A minibinder for a galectin-3-like protein

A phenylalanine stands out on one of the target's beta strands, an aromatic ring flanked by asparagine and leucine. The target is galectin-3-like isoform X1 from Rhinatrema bivittatum, and the binder is a 63-residue design with three strands and two helices.

Target: MADVQRSEYRKPLNLFMDHRIKITVVGELLVNSNRFSINLVKDDKNTALHFNPRIRDSRTIVCNTKIDGVWGQEEKQEDNVPFTSGQKFKIDIECEEDYFKVYVDGKHVVTYKARYKPMSDINFLTVTGDFTVTQASISRKY

Starting binder: METYTFTARGIVIIELPPDGLYVYPGLTEEEFDAMMAELAAEMDLPEEERAARRAARAARLRR

Predicted starting complex, target first:
């Protein structure tokens, strides 16, 4: 099996995870997609935001937080789930002092109160599941 | 405003250190678990040592 060429992008950043950061993930749901997640992570035991759209089995968006290896209570949303299998989406996660705000194609979908603080502890963004990323970006809004 | 754009597929980790973005696309689940454990183990180290480890990891993975 051929190894995937893994590019390291390095550019000096004066970015810190704080209330001015916007994360953008662009990609496509596979046909017959069931679920995917975008995660903001400190380490293997601490996830500040698990943003988990579920599509085929139920139309829900599940958000949760993991602290010291233990997942908290799931927050579920069923009335605004703008994901369709086989379609391309732009997902923006805006960090605010006490909340994560998630937008899909410019439309607000979720506001999730941050349970894990400080946000500056977030070291990683991960994308898993039935979502093929084509572009991602991180920016400071001002 | 600076925007950092990349193409990725499969399971993706983006490391967000002060010295830049480090992108690890196309991971298997086993590779993801191993890399997350490696990255987590580095979080308590001084920044100078963490930067050196990021550089070594990047050199190893470019192959």
């Amino acid at each position: 099996m051929a190894d995937v060429q893994r590019s390291e992008y390095r550019k000096p950043l004066n970015l810190f995870m704080d209330h001015r950061i916007k994360i953008t993930v662009v990609g496509e749901l596979l046909v017959n997609s069931n679920r995917f997640s975008i995660n903001l992570v400190k380490d293997d035991k601490n996830t500040a935001l698990h943003f988990n759209p579920r599509i085929r089995d139920s139309r829900t968006i599940v958000c949760n937080t993991k602290i010291d290896g233990v997942w908290g209570q799931e927050e579920k949303q069923e009335d605004n789930v703008p994901f369709t299998s086989g379609q391309k989406f732009k997902i923006d996660i805006e960090c605010e002092e006490d909340y994560f705000k998630v937008y899909v194609d410019g439309k607000h979908v979720v506001t999730y109160k941050a349970r894990y603080k400080p946000m500056s502890d977030i070291n990683f963004l991960t994308v898993t599941g039935d979502f093929t990323v084509t572009q991602a970006s991180i920016s400071r809004k001002y | 405003m600076e925007t950092y754009t990349f193409t990725a597929r499969g399971i993706v980790i983006i490391e967000l250190p002060p010295d830049g973005l480090y992108v690890y696309p196309g991971l298997t689940e086993e590779e993801f678990d191993a890399m997350m454990a490696e990255l987590a183990a580095e979080m308590d180290l001084p920044e100078e040592e963490r930067a050196a480890r990021r550089a070594a990891r990047a050199a190893r993975l470019r192959r």

That ring is target Phe124, which meets the binder's second strand and first helix. Every structure, gain, loss and tie here is a computational estimate, not a measurement. Each mutant alters the binder and is compared with the reference, the best design so far.

Q: Second-strand Pro17 grazes target Leu13. Is p.Pro17Thr predicted to hold the target as well as before?

A: Yes, and better, so it becomes the reference. Thr17 still only grazes Leu13, while binder Val12 gains contact with target Val133. Threonine may suit a strand better than proline, which lacks a backbone NH.

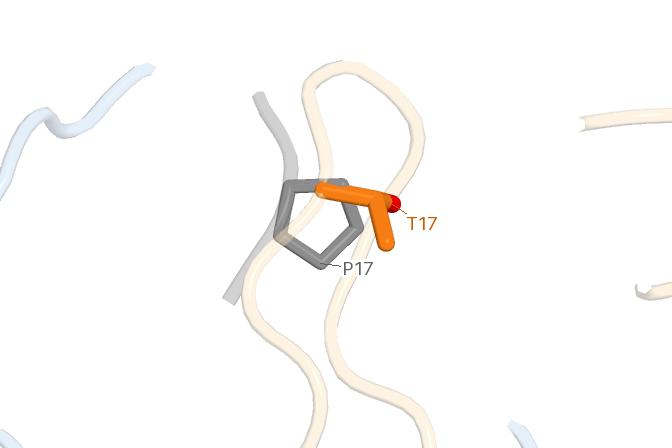
p.Pro17Thr, with no target residue close enough to draw; close-ups show old side chains gray, new ones orange and target residues blue. These views use one predicted model apiece and draw its polar contacts as dashes; the text goes by what most predictions agree on, which may be fewer bonds.

Q: Consider p.Ala8Asp, p.Arg9Asp and p.Ile11Thr. Loop residues Ala8 and Arg9 brush target Val133, and second-strand Ile11 rests on target Thr128. Does predicted binding rise, fall or hold?

A: It falls. Thr11 keeps its contact, but the aspartates only skim the target, and new first-strand backbone hydrogen bonds do not compensate. Neighbouring negative charges may suit this uncharged patch poorly.

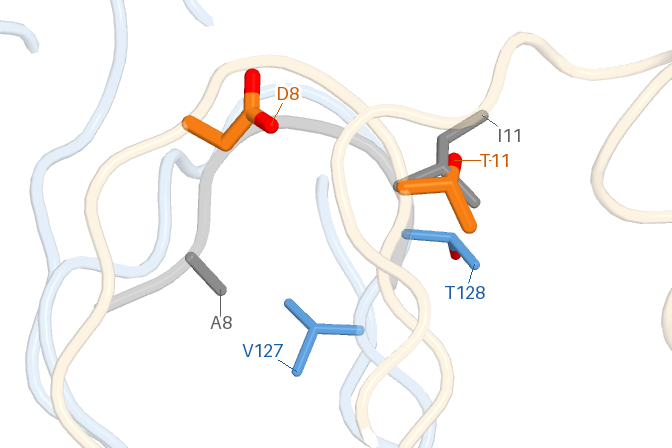
p.Ala8Asp and p.Ile11Thr near target Val127 and Thr128.

Q: In the loop, Phe6 lies against target Ala136 and Gly10 skims target Val127 and Phe131; third-strand Val23 brushes target Arg6 and Ser7. Is predicted binding lost with p.Phe6Trp, p.Gly10Ile and p.Val23Pro?

A: Yes, it declines sharply. The pose shifts, Trp6 and Ile10 form backbone hydrogen bonds to the target, and Pro23 loses touch. Proline in a strand or a loop deprived of glycine could each strain the binder.

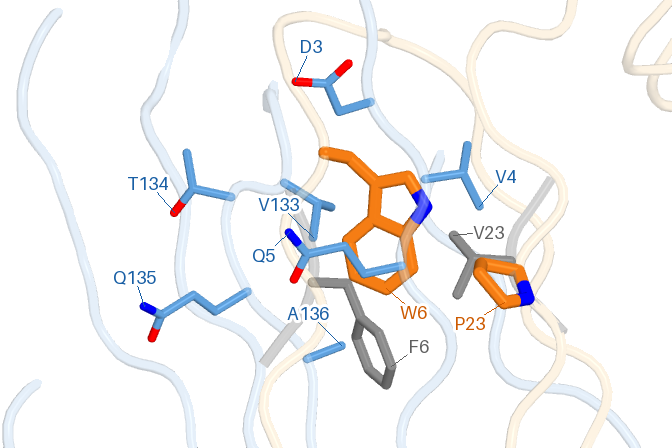
p.Phe6Trp and p.Val23Pro with target residues including Val4, Val133 and Ala136.

Q: Met35, in the first helix, has no stable target contact. How would p.Met35Val affect modelled engagement?

A: It weakens engagement greatly, leaving no reliable pose. Contacts cannot explain this, but beta-branched valine may unsettle the helix or the binder's core.

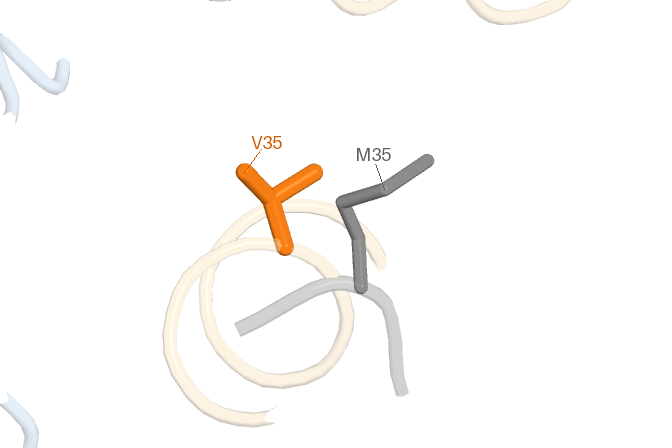
p.Met35Val laid onto the reference pose, with no target residue close enough to draw.

Q: Met1 grazes target Arg140. On the second strand, Glu15 touches target Phe124, and Leu16 touches target Met17, Asn123 and Ile138. With p.Met1Ala, p.Glu15Leu and p.Leu16Ile, is the predicted hold as good?

A: Yes, about as good, and the reference stays. Ala1 settles against Arg140, Leu15 keeps Phe124, and Ile16 adds Phe124 to leucine's contacts. Position 15 apparently needs no charge, and 16 accepts a similar aliphatic shape.

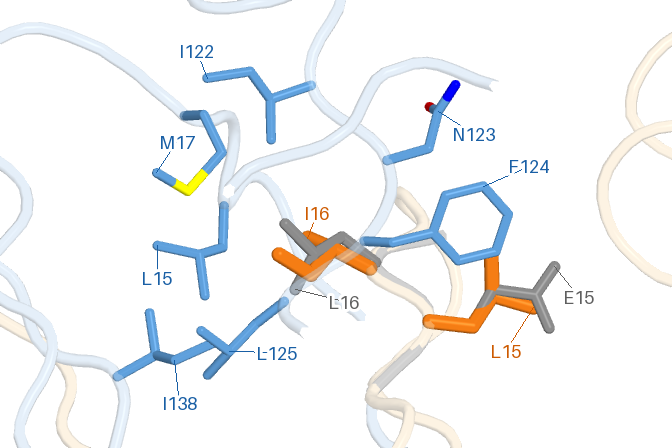
p.Leu16Ile and p.Glu15Leu near target Met17, Asn123, Phe124 and Ile138.

Q: Consider p.Leu16Tyr, at the same leucine, which also makes a backbone hydrogen bond to target Asn123. Does it raise, lower or preserve predicted binding?

A: It lowers it. Tyr16 keeps that bond and target Ile138, but trades packing on target Met17 and Asn123 for target Leu15. A large, polar-tipped ring probably fits this spot less well.

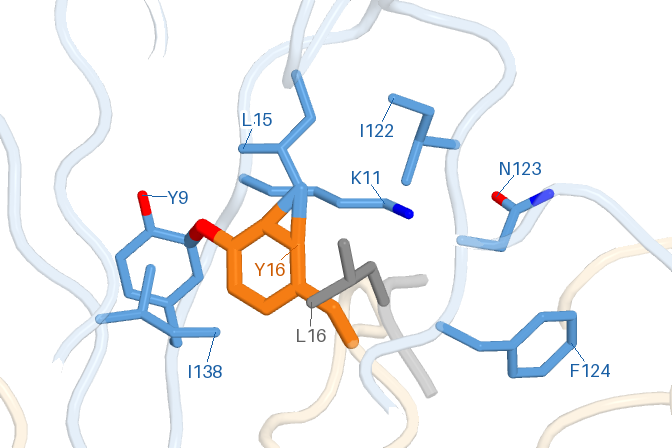
p.Leu16Tyr among target Leu15, Asn123, Phe124 and Ile138.

Q: Second-strand Val12 pairs its backbone with target Val127 and leans on target Val133. Is predicted binding lost with p.Val12Ser?

A: No, it is roughly preserved, and the reference stands. Ser12 gives up Val133 but keeps the pairing, which seems to matter more than the side chain.

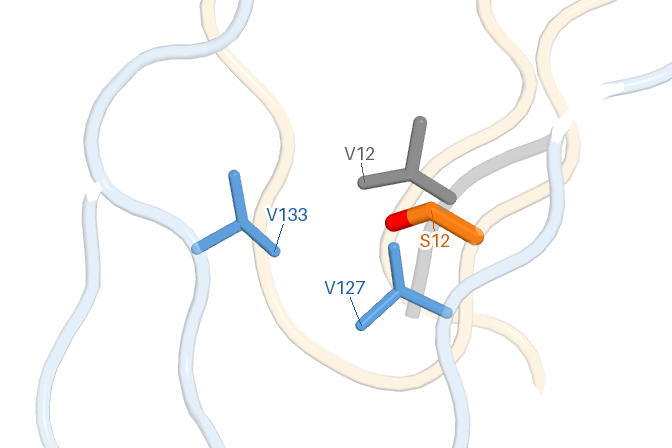
p.Val12Ser beside target Val127 and Val133.

Q: On the first strand, Met1 grazes target Arg140 and Tyr4 rests on target Lys11. How would p.Met1Asp and p.Tyr4Gln, together with p.Val12Ser, affect modelled engagement?

A: They strengthen it, and all three carry forward. In a shifted pose, Asp1 hydrogen-bonds to the backbone of Arg140, while binder Glu2 and Gln4 pair backbones with target Ile138 and Ala136. Ser12 alone was neutral, so a better-seated first strand is the likely explanation.

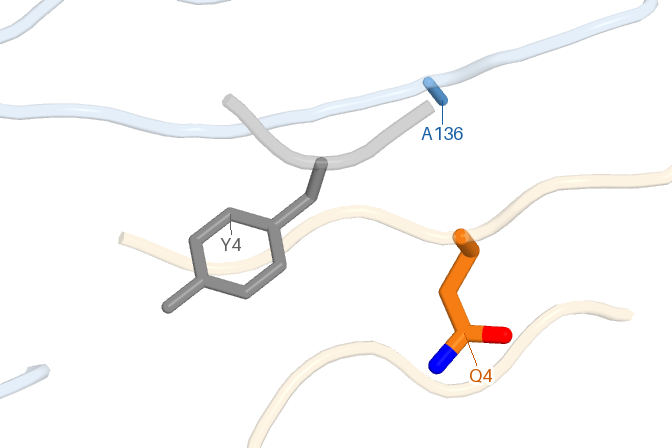
p.Tyr4Gln beside target Ala136.

Q: Second-strand Ile13 covers target Phe124 and Thr126, and Glu15 also touches Phe124. Is the predicted hold as good with p.Ile13Asn and p.Glu15Leu?

A: No, it is far poorer, and no dependable pose emerges. Leu15 was tolerated in an earlier combination, so suspicion falls on Asn13, which puts a polar amide where hydrocarbon covered the ring.

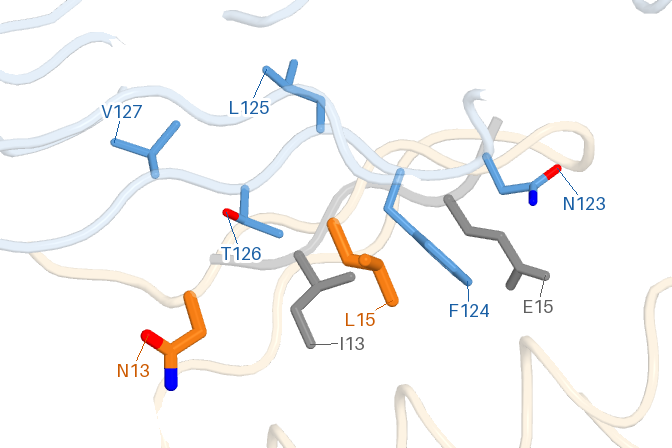
p.Glu15Leu and p.Ile13Asn laid onto the reference pose near target Phe124 and Thr126.

Q: Consider p.Asp1Thr, p.Glu2Ser and p.Gly20Val. Asp1 contacts target Ser139 and Arg140, Glu2 pairs with target Ile138, and third-strand Gly20 has no lasting contact. Does predicted binding rise, fall or hold?

A: It falls. Thr1 loses the Arg140 hydrogen bond, Ser2 keeps its pairing, and Val20 stays clear of the target. The lost bond or a backbone that needs glycine might be responsible, but neither is tested alone.

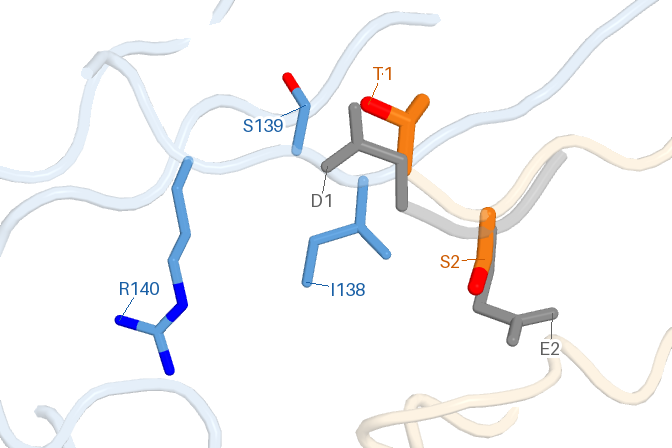
p.Glu2Ser and p.Asp1Thr along target Ile138, Ser139 and Arg140.

Q: Leu16 now touches target Phe16, Asn123, Phe124 and Ile138, and first-helix Leu39 touches Phe124. Is predicted binding lost with p.Leu16Tyr and p.Leu39Met?

A: Yes, it declines steeply. Tyr16 reaches further, to target Ile23 and Leu125, and Met39 keeps Phe124, but binder Met36 loses that ring. Tyrosine may again be too bulky, though Met39 could share the blame.

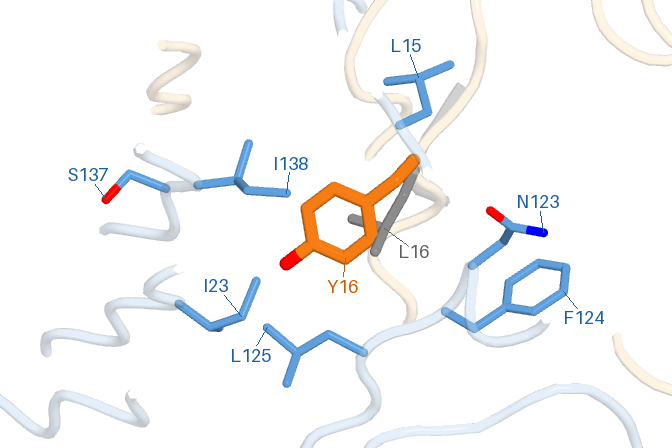
p.Leu16Tyr among target Leu15, Ile23, Phe124, Leu125 and Ile138.

Q: First-helix Met43 skims target Lys42 and Asn123, and second-helix Ala58 makes no stable contact. How would p.Met43Leu and p.Ala58Leu affect modelled engagement?

A: They strengthen it, giving a new reference. Leu43 nestles against target Asn123 and Phe124, Leu58 brushes target Arg6, and binder Pro18 gains a backbone hydrogen bond to target Leu13. Fuller cover of Phe124 is a plausible reason, although the changes are not separated.

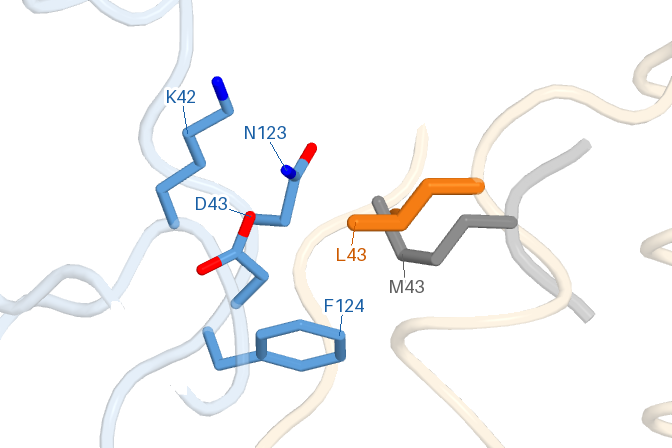
p.Met43Leu beside target Lys42, Asp43, Asn123 and Phe124.

Q: Loop residue Pro18 has that bond to target Leu13, and first-helix Met36 lies against target Asp43, Asp44 and Phe124. Is the predicted hold as good with p.Pro18Ile and p.Met36His?

A: No, it is weaker. Ile18 touches Leu13 without the bond, and His36 loses Asp43. Proline may set the loop's shape, and flexible methionine may fit beside Phe124 better than a polar ring.

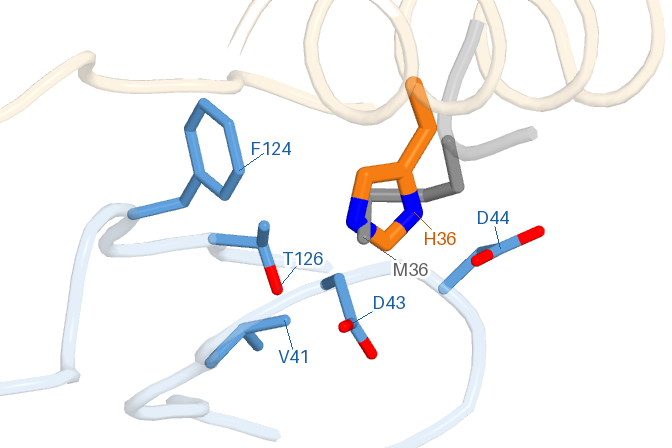
p.Met36His near target Asp43, Asp44 and Phe124.

Q: Consider p.Glu2Ile and p.Gln4Trp. Besides their strand pairing, Glu2 rests on target Tyr9 and Leu13, and Gln4 hydrogen-bonds to target Ser7. Does predicted binding rise, fall or hold?

A: It falls a long way. Ile2 merely grazes target Ile138, and Trp4 lies on target Ala136 and Ile138, with the hydrogen bonds at both positions gone. Hydrophobic bulk seems a poor substitute for strand pairing here.

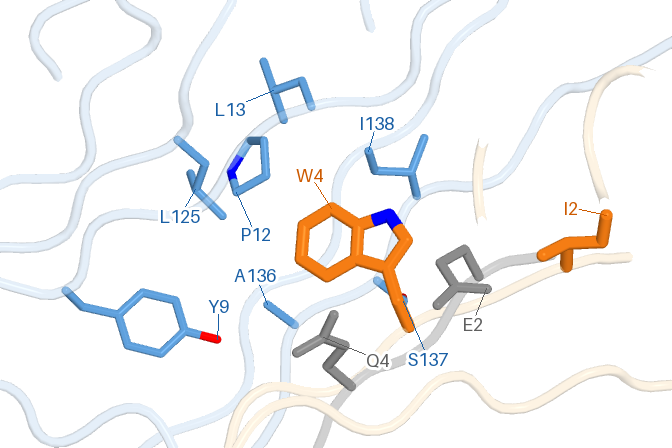
p.Gln4Trp and p.Glu2Ile near target Tyr9, Leu13, Ala136 and Ile138.

Q: Loop residue Ala8 now forms a backbone hydrogen bond with target Val133. Is predicted binding lost with p.Ala8Phe?

A: Yes, it drops heavily. Phe8 loses the bond and only skims target Thr132 and Val133, while binder Glu2 comes unpaired from target Ile138. The loop probably needs a small residue to lie close.

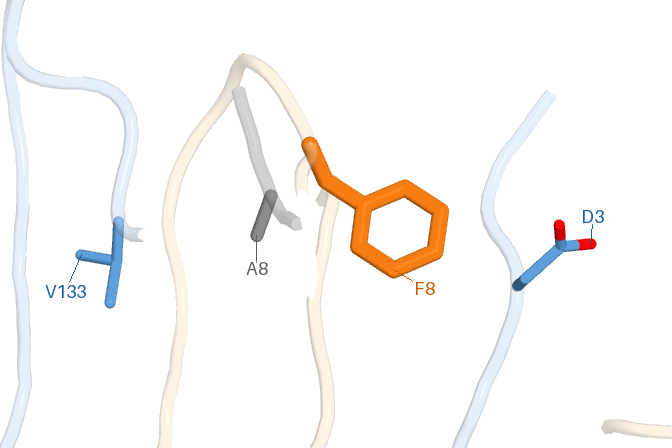
p.Ala8Phe near target Asp3 and Val133.

Q: Loop residue Gly10 brushes target Val127, Gly129 and Phe131, and second-strand Ile14 pairs with and leans on target Leu125. How would p.Gly10Asp and p.Ile14Phe affect modelled engagement?

A: They weaken it. Asp10 loses touch, and Phe14 keeps Leu125 and reaches target Ala136, but the pose shifts and binder Glu2 and Thr3 lose contacts. Either the larger ring or the loss of glycine might pry the first strand away.

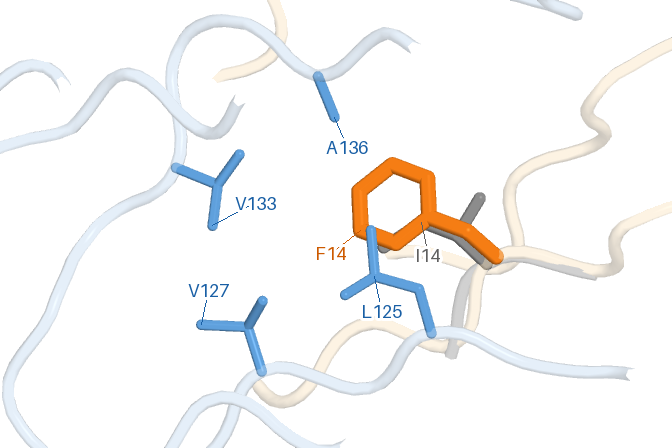
p.Ile14Phe among target Leu125, Val127, Val133 and Ala136.

Q: Asp1 now only skims target Tyr9, Leu13, Ile138 and Ser139, while first-helix Asp33 and Ala34 have no lasting contacts. Is the predicted hold as good with p.Asp1Met, p.Asp33Glu and p.Ala34Glu?

A: Yes, about the same, so the reference stays. Met1 rests on Ser139 and neither glutamate engages the target, suggesting that these peripheral positions have some latitude.

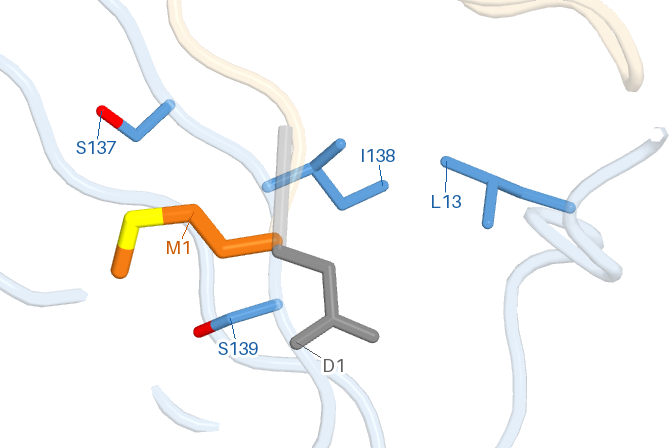
p.Asp1Met near target Leu13, Ile138 and Ser139.

The best design carries p.Met1Asp, p.Tyr4Gln, p.Val12Ser, p.Pro17Thr, p.Met43Leu and p.Ala58Leu. It is predicted to bind far better than the start, with a confidently modelled interface.

Final binder: DETQTFTARGISIIELTPDGLYVYPGLTEEEFDAMMAELAAELDLPEEERAARRAARLARLRR

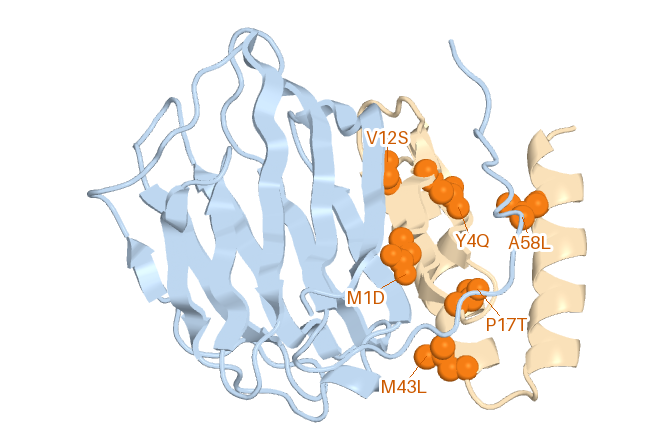
The final complex, with the target pale blue, the binder pale orange and side chains that differ from the start as orange spheres.

For this target, the predictions favor backbone pairing along two strands. Binder positions 2, 4, 6 and 8 hydrogen-bond along target Val133 to Ile138, and positions 12, 14 and 16 along target Asn123 to Val127. The favored side chains are polar at 2 and 4, small at 8, and aliphatic at 14 and 16, while 12 takes valine or serine.

They also favor a hydrophobic collar around target Phe124, made of binder Ile13, Leu16, Met36, Leu39 and Leu43. The clearest things to avoid are tyrosine at 16, phenylalanine at 8 and valine at 35, even though that position makes no stable target contact. Combined changes argue more tentatively against polar residues at 13 or 36, hydrophobic bulk at 2 and 4, proline at 23, and replacing Gly10, Pro18 or Gly20.